The target was the type III pantothenate kinase of Gammaproteobacteria.

Target sequence: MSELYIDRGNTALKWQLVERGRLLNQGVFSNEITLREGFSTLKESRLANIYVSSVAAEAFCRDLQVWAKERLYPAPTFVESTRKACGVVNAYQDAAQLGVDRWLAMIAAHHKYTGMLCVVDTGTALTMDFLLESGQHLGGFIVPGAELMRKSLLSNTHKINIGDTPNSSQLGTNTSEAVTYGVEQMLVLFVREKVVDVGERHQQPITTILTGGHATVLAEGLWQDVRLEKDLVLQGLQLVTKSYQ

Starting minibinder sequence: DEKAVKFAEAIQRRFEKAMREGASRRKLQDALRYAERFARREKNPEARRLFQYMARRLRERLRQ

Predicted structure:
Amino acid sequence: MSELYIDRGNTALKWQLVERGRLLNQGVFSNEITLREGFSTLKESRLANIYVSSVAAEAFCRDLQVWAKERLYPAPTFVESTRKACGVVNAYQDAAQLGVDRWLAMIAAHHKYTGMLCVVDTGTALTMDFLLESGQHLGGFIVPGAELMRKSLLSNTHKINIGDTPNSSQLGTNTSEAVTYGVEQMLVLFVREKVVDVGERHQQPITTILTGGHATVLAEGLWQDVRLEKDLVLQGLQLVTKSYQ
Amino acid sequence: DEKAVKFAEAIQRRFEKAMREGASRRKLQDALRYAERFARREKNPEARRLFQYMARRLRERLRQ
Repeated sequence: MSELYIDRGNTALKWQLVERGRLLNQGVFSNEITLREGFSTLKESRLANIYVSSVAAEAFCRDLQVWAKERLYPAPTFVESTRKACGVVNAYQDAAQLGVDRWLAMIAAHHKYTGMLCVVDTGTALTMDFLLESGQHLGGFIVPGAELMRKSLLSNTHKINIGDTPNSSQLGTNTSEAVTYGVEQMLVLFVREKVVDVGERHQQPITTILTGGHATVLAEGLWQDVRLEKDLVLQGLQLVTKSYQ
Repeated sequence: DEKAVKFAEAIQRRFEKAMREGASRRKLQDALRYAERFARREKNPEARRLFQYMARRLRERLRQ
């Protein structure tokens, strides 16, 4: 019997249908449409479990529970950040305060890579988290993502397509360029400098794991060891929930 | 403990990989800036020499 894994972010929901470790189907849809519309391509009549990572809980939680009940599915299990799981030790004093998406991304990264890691998620926010090879989380940063910063400054959302990644010193000669180049360079410089700084302080090279919609663009601005990963939160969700079964 | 030398060697391998794989001119310029920064800050003489060597290699590559 199949399991449904859900990553509900701030702007979109991603899902994967899995049976005995095999991906059977998947999808992504905007949080602006109904669950019925969004799950229209999910044809499975029975599910063993529904496992959920959600950063926005109250109304979505109720809607998902209703949706699952109407389809005669099991009640969804909402995964939470804990003190320790899958070899990763949470740095937050109150472990539950760490965003579950950051938690699961670190678990997946620790499982897949060796050495000291920096996990960068380029979603609605850009998040960075540092992880020792031992699995000890060191903490990290949250900043607004590229699109959120652009929207905070512009009354419309015109976007400049830049074929090649611009030189780090490129200047904008109109307002749209000044905002776009500034935002993109700020994120690149922030990630680059923090990875170098933390690696130097620990005297350990860092592998940077990039995920999210802006990951490819960010990677072009980095000289460090960089790995692109798709669906890192969903990978972590599968790993954590193995112990539930 | 040769922790500083191991760090410099690991960084050297990453610079060499980037050069072999045809990293963009901008990436090599950034790498050069960091190699020079590492060389200035490093107190271990062997590790410092590795960073200095890396900076020379990057400068030579950037002249091409």

All structures and binding effects described here are predictions from computation, not measurements.

The first candidate combined R14L, K27E and R57K and ranked far worse than the starting design, with no reliable binding pose. In helix 1 of the binder, R14 had formed a salt bridge with target D225 and hydrogen bonds to T207 and the I206 backbone, none of which a leucine side chain can make. In helix 2, K27E placed a negative charge where lysine had lain against target E220. Either could have contributed, whereas R57, in helix 3, had made no consistent contact.

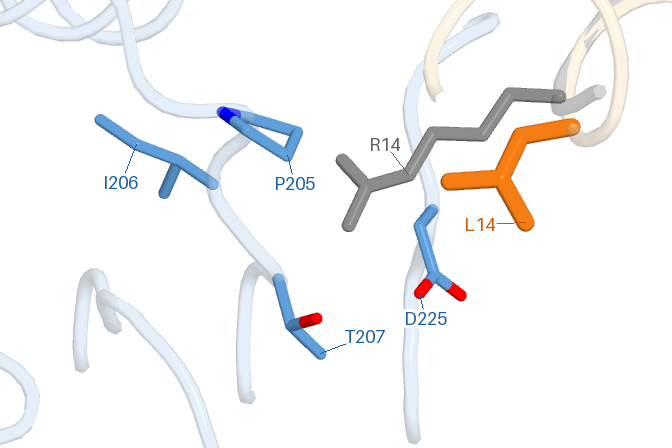
R14L is overlaid on the earlier pose near target P205, I206, T207 and D225, with the old side chain gray, the new one orange and target residues blue. Here and below, any dashes link polar atoms that lie close in one sampled model; a bond that most other predictions lack is treated as absent in the text.

R26L with Y34R was predicted to be strongly deleterious, and the binder could not be placed with confidence. In helix 2, R26 had hydrogen-bonded to the target's P166 backbone, while Y34 had rested against R192, E193, V196 and W223. Arginine at 34 removed that aromatic surface and may have repelled target R192.

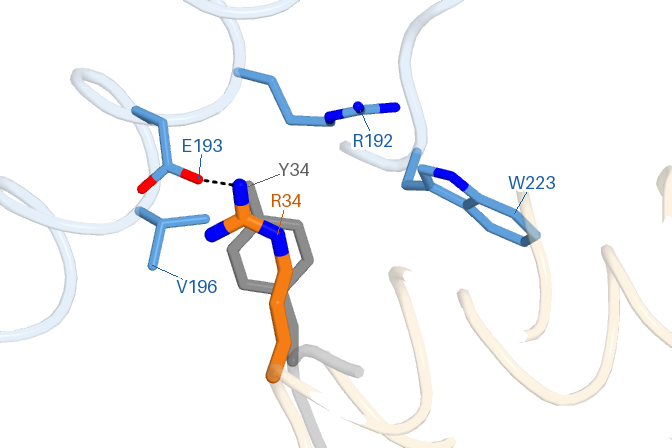
Y34R is shown with target R192, E193, V196 and W223.

Predicted affinity rose with R14Q, F15I, D30Q and F38Y, and this candidate became the baseline. In helix 2, Q30 replaced a salt bridge to target R192 with a hydrogen bond and also reached W223. Y38 added W223 to the V196 and E200 contacts of the phenylalanine. In helix 1, I15 still met W223, while Q14 touched D225 without arginine's polar bonds. Wider coverage of the tryptophan may have outweighed the lost salt bridges, though no single mutation could be credited.

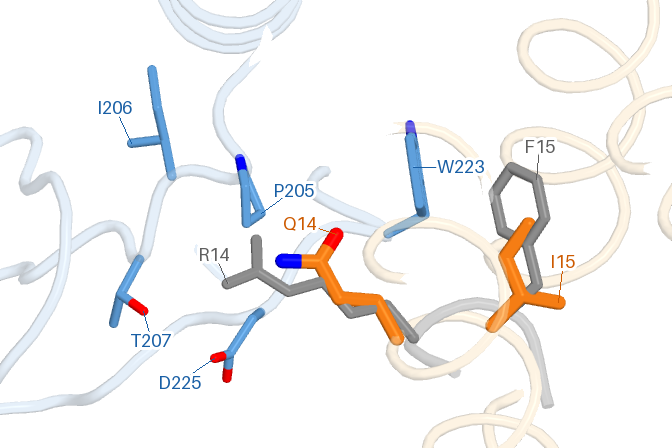
R14Q and F15I are shown with target P205, I206, T207, W223 and D225.

Together, F7V, Q14W, I15V and Q30N ranked far worse and left the pose uncertain. F7, in helix 1, had spanned target G199, E200, Q203, Q204 and P205, a patch that valine was probably too small to cover. The shorter side chains at 15 and 30 may also have withdrawn from W223, and tryptophan added considerable bulk at 14.

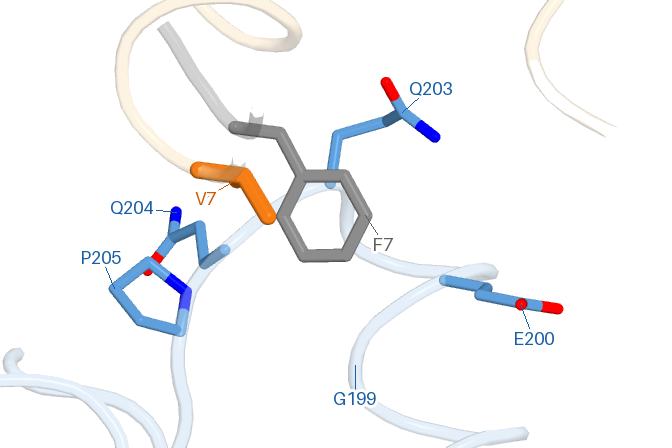
F7V is shown with target G199, E200, Q203, Q204 and P205.

K3R with Q14N was predicted to be deleterious. Near the start of helix 1, R3 contacted target Q203 as lysine had, but N14 only grazed D225. The shorter reach of asparagine was therefore the likelier cause.

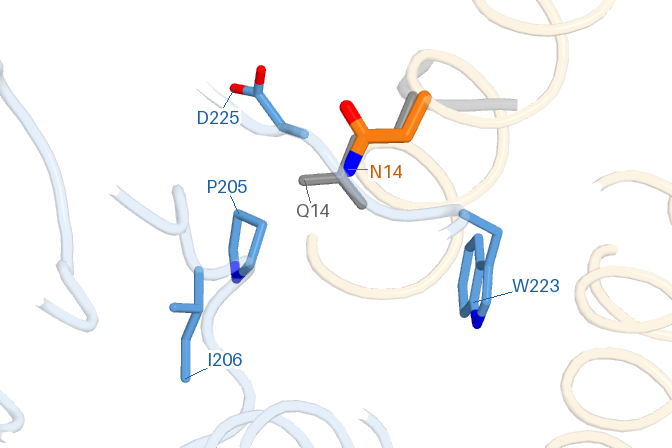
Q14N is shown with target P205, I206, W223 and D225.

Predicted affinity fell sharply with K3R, F7A, K27S and Y38F, for which no dependable pose emerged. Alanine removed the ring at 7, and serine shortened a side chain that had reached target A219, E220 and L222. Arginine at 3 and phenylalanine at 38 had each appeared in well-defined complexes, so the two truncations were the stronger suspects.

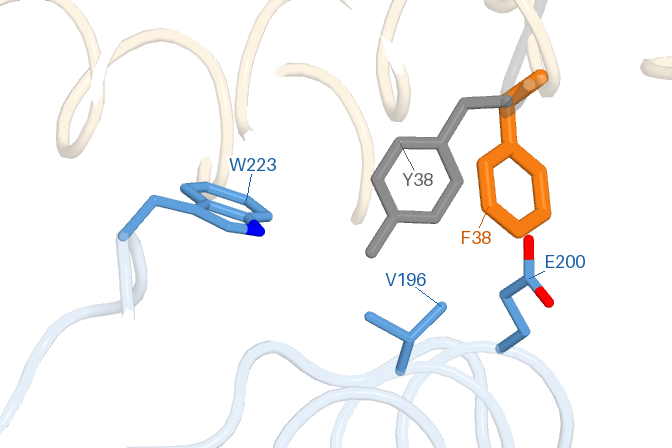
Y38F is overlaid on the earlier pose near target V196, E200 and W223.

The pair A4Q and F7L also ranked far worse, again without a settled pose. A4, in helix 1, had only brushed target Q203. Leucine kept position 7 hydrophobic, which suggested that the flat ring of phenylalanine mattered, although an effect of Q4 could not be excluded.

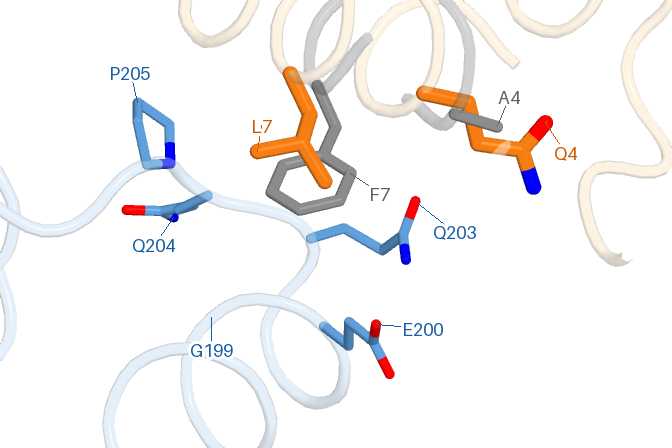
F7L and A4Q are shown with target G199, E200, Q203, Q204 and P205.

A candidate carrying Q14F and Q30E ranked worse than the baseline. F14 lay against target W223, Q224 and D225, E30 formed a salt bridge with R192, and binder R33 gained one with E193. However, binder I15 lost W223 and K27 lost E220. The new interactions apparently did not compensate, and the contacts did not identify the responsible mutation.

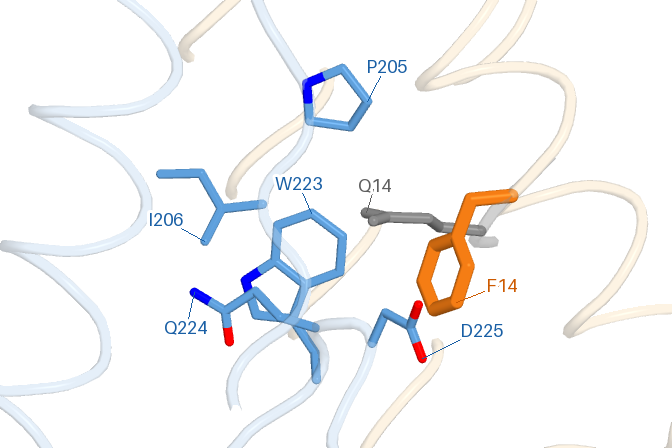
Q14F is shown with target P205, I206, W223, Q224 and D225.

On its own, K27R lowered predicted affinity. Lysine had hydrogen-bonded to the target's A219 backbone and rested against E220 and L222, whereas arginine made only a hydrogen bond to the L222 backbone. Because the charge was unchanged, a poorer fit seemed the likely reason.

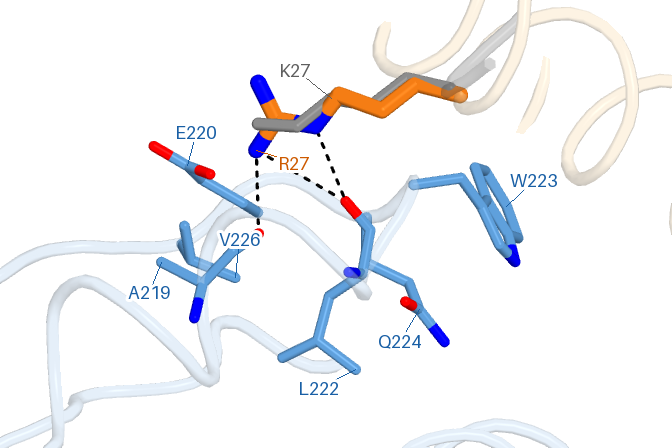
K27R is shown with target A219, E220, L222, W223, Q224 and V226.

K27F was likewise predicted to be deleterious. The ring reached target W223 but gave up lysine's contacts with A219, E220 and L222. Touching the tryptophan was evidently not enough to offset that loss.

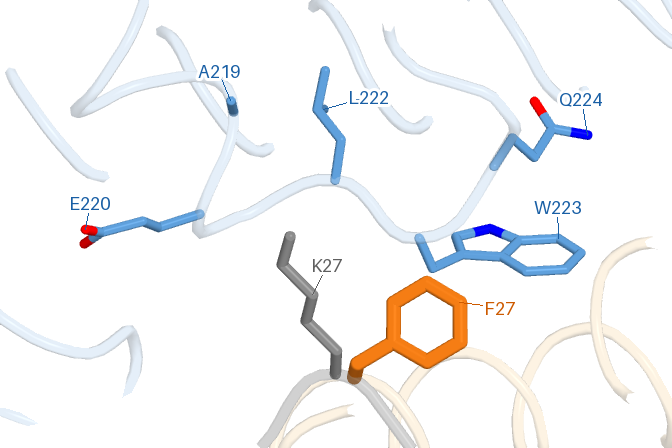
K27F is shown with target A219, E220, L222, W223 and Q224.

The single mutation A18L was predicted to be beneficial and was carried into the baseline. Alanine at this helix 1 position had made no lasting contact, while leucine extended to target W223, although binder I15 lost its own contact there. The larger aliphatic side chain probably buried the indole ring more effectively.

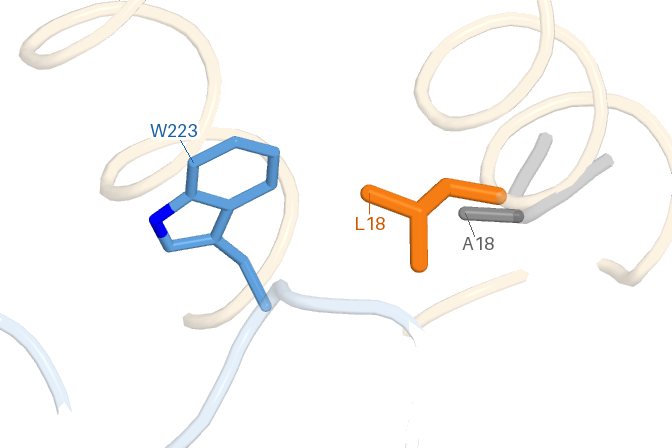
A18L is shown with target W223.

R26K, R33M and R41Y, all in helix 2, together ranked far worse. K26 kept only a marginal contact with target N167, and Y41 lost arginine's salt bridge to E200 without engaging anything else. M33 removed a positive charge near target R192, but any relief was apparently outweighed by the losses at 26 and 41.

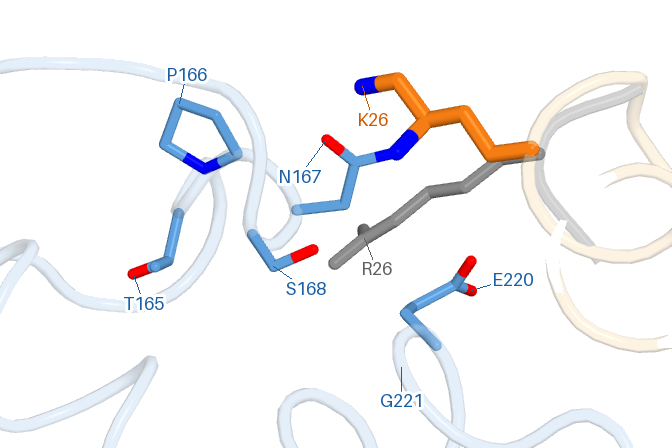
R26K is shown with target T165, P166, N167, S168, E220 and G221.

With Q14R and R33K, predicted affinity rose, and both entered the baseline. The restored R14 bound differently than at the start, lying along target W223, Q224 and D225 and hydrogen-bonding to the backbone of W223 and Q224. K33 no longer sat close to target R192, which plausibly eased repulsion. Binder K17 lost both a salt bridge to D225 and an unfavorable approach to R227. The two mutations' contributions were not separated.

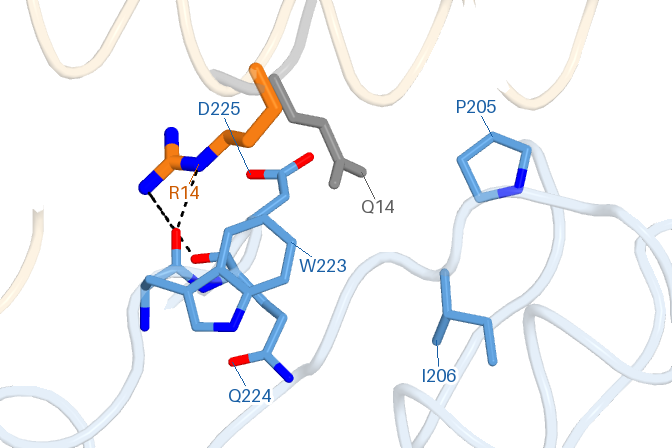
Q14R is shown with target P205, I206, W223, Q224 and D225.

The combination of F7N, A10Q, L18I and Y34F was predicted to be strongly deleterious and yielded no trustworthy pose. It removed the ring at 7 and the hydroxyl through which Y34 had bonded to target E193. It also enlarged A10, which had sat against P205, and reshaped the residue at 18 beside W223. Any of these could have disrupted the interface.

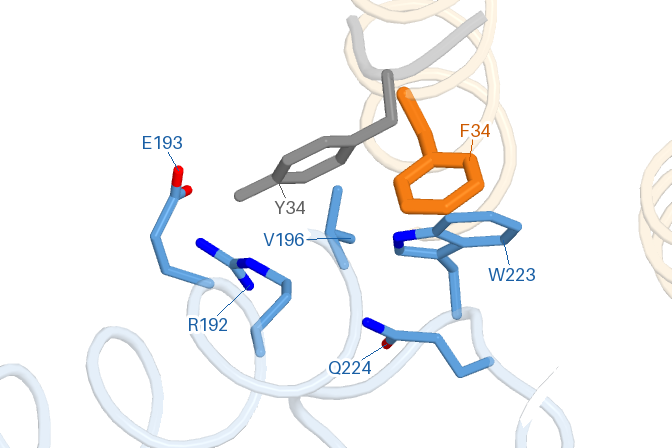
Y34F is overlaid on the earlier pose near target R192, E193, V196, W223 and Q224.

K6R, K27I and R41H ranked better and formed the new baseline. Position 6, in helix 1, stayed clear of the target. K27 by then touched only target E220, and isoleucine exchanged this for G221 and W223, perhaps fitting where the bulkier phenylalanine had not. H41 replaced the salt bridge to E200 with a hydrogen bond and close contact, keeping a partner that tyrosine had lost. The gain could not be assigned to one mutation.

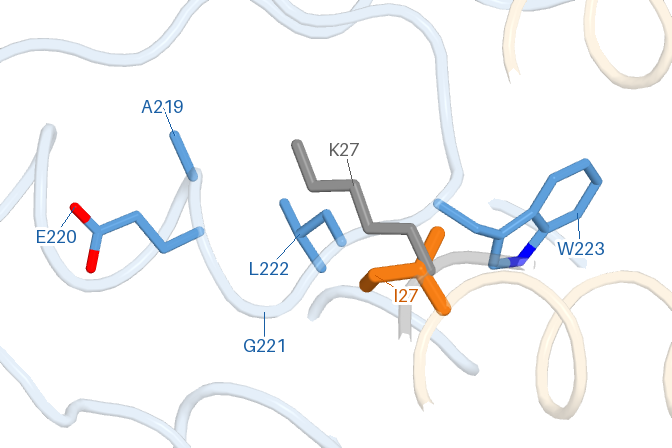
K27I is shown with target A219, E220, G221, L222 and W223.

I15V was predicted to be neutral, and the baseline kept isoleucine. I15 had only skimmed target W223 and valine made no regular contact, so there was probably little to lose.

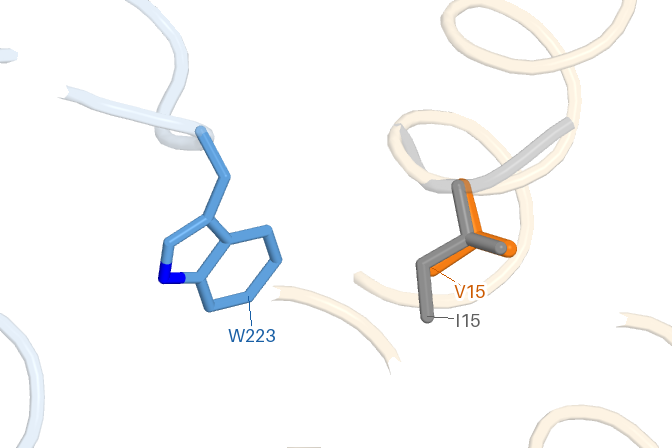
I15V is shown with target W223.

The best design ranked far better than the start and had a confidently predicted interface. It differed by K6R, F15I, A18L, K27I, D30Q, R33K, F38Y and R41H.

Final sequence: DEKAVRFAEAIQRRIEKLMREGASRRILQQALKYAERYARHEKNPEARRLFQYMARRLRERLRQ

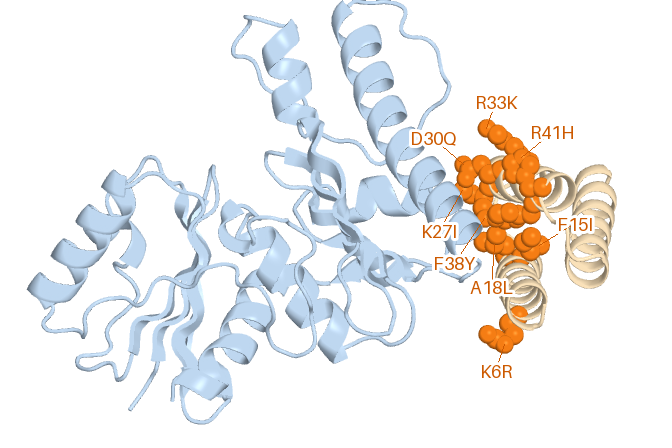
The final complex is shown with the target pale blue, the binder pale orange and the side chains that differ from the start as orange spheres.

Overall, the predictions favored a binder that surrounded target W223 with aliphatic side chains at 11, 18 and 27, tyrosines at 34 and 38, and long polar side chains at 14 and 30. R14 and Q30 also hydrogen-bonded to the backbone of that target loop. A second patch, target G199, E200 and Q203 to P205, was covered by binder F7, with the small A10 against P205. Every candidate that replaced F7 or Y34 lost a reliable pose, though each carried other mutations too.

The charged target helix was best matched by hydrogen-bonding and complementary side chains: binder Q30 at R192, Y34 at E193, H41 at E200, and R37 at E193, D197 and E200. Binder K3 and E42 added polar contacts around target H202 and Q203. The predictions argued against arginine or phenylalanine at 27 and, less directly, against shortening 14, crowding R192 with positive charge, or leaving 41 without a bond to E200. Extra salt bridges alone did not ensure higher predicted affinity.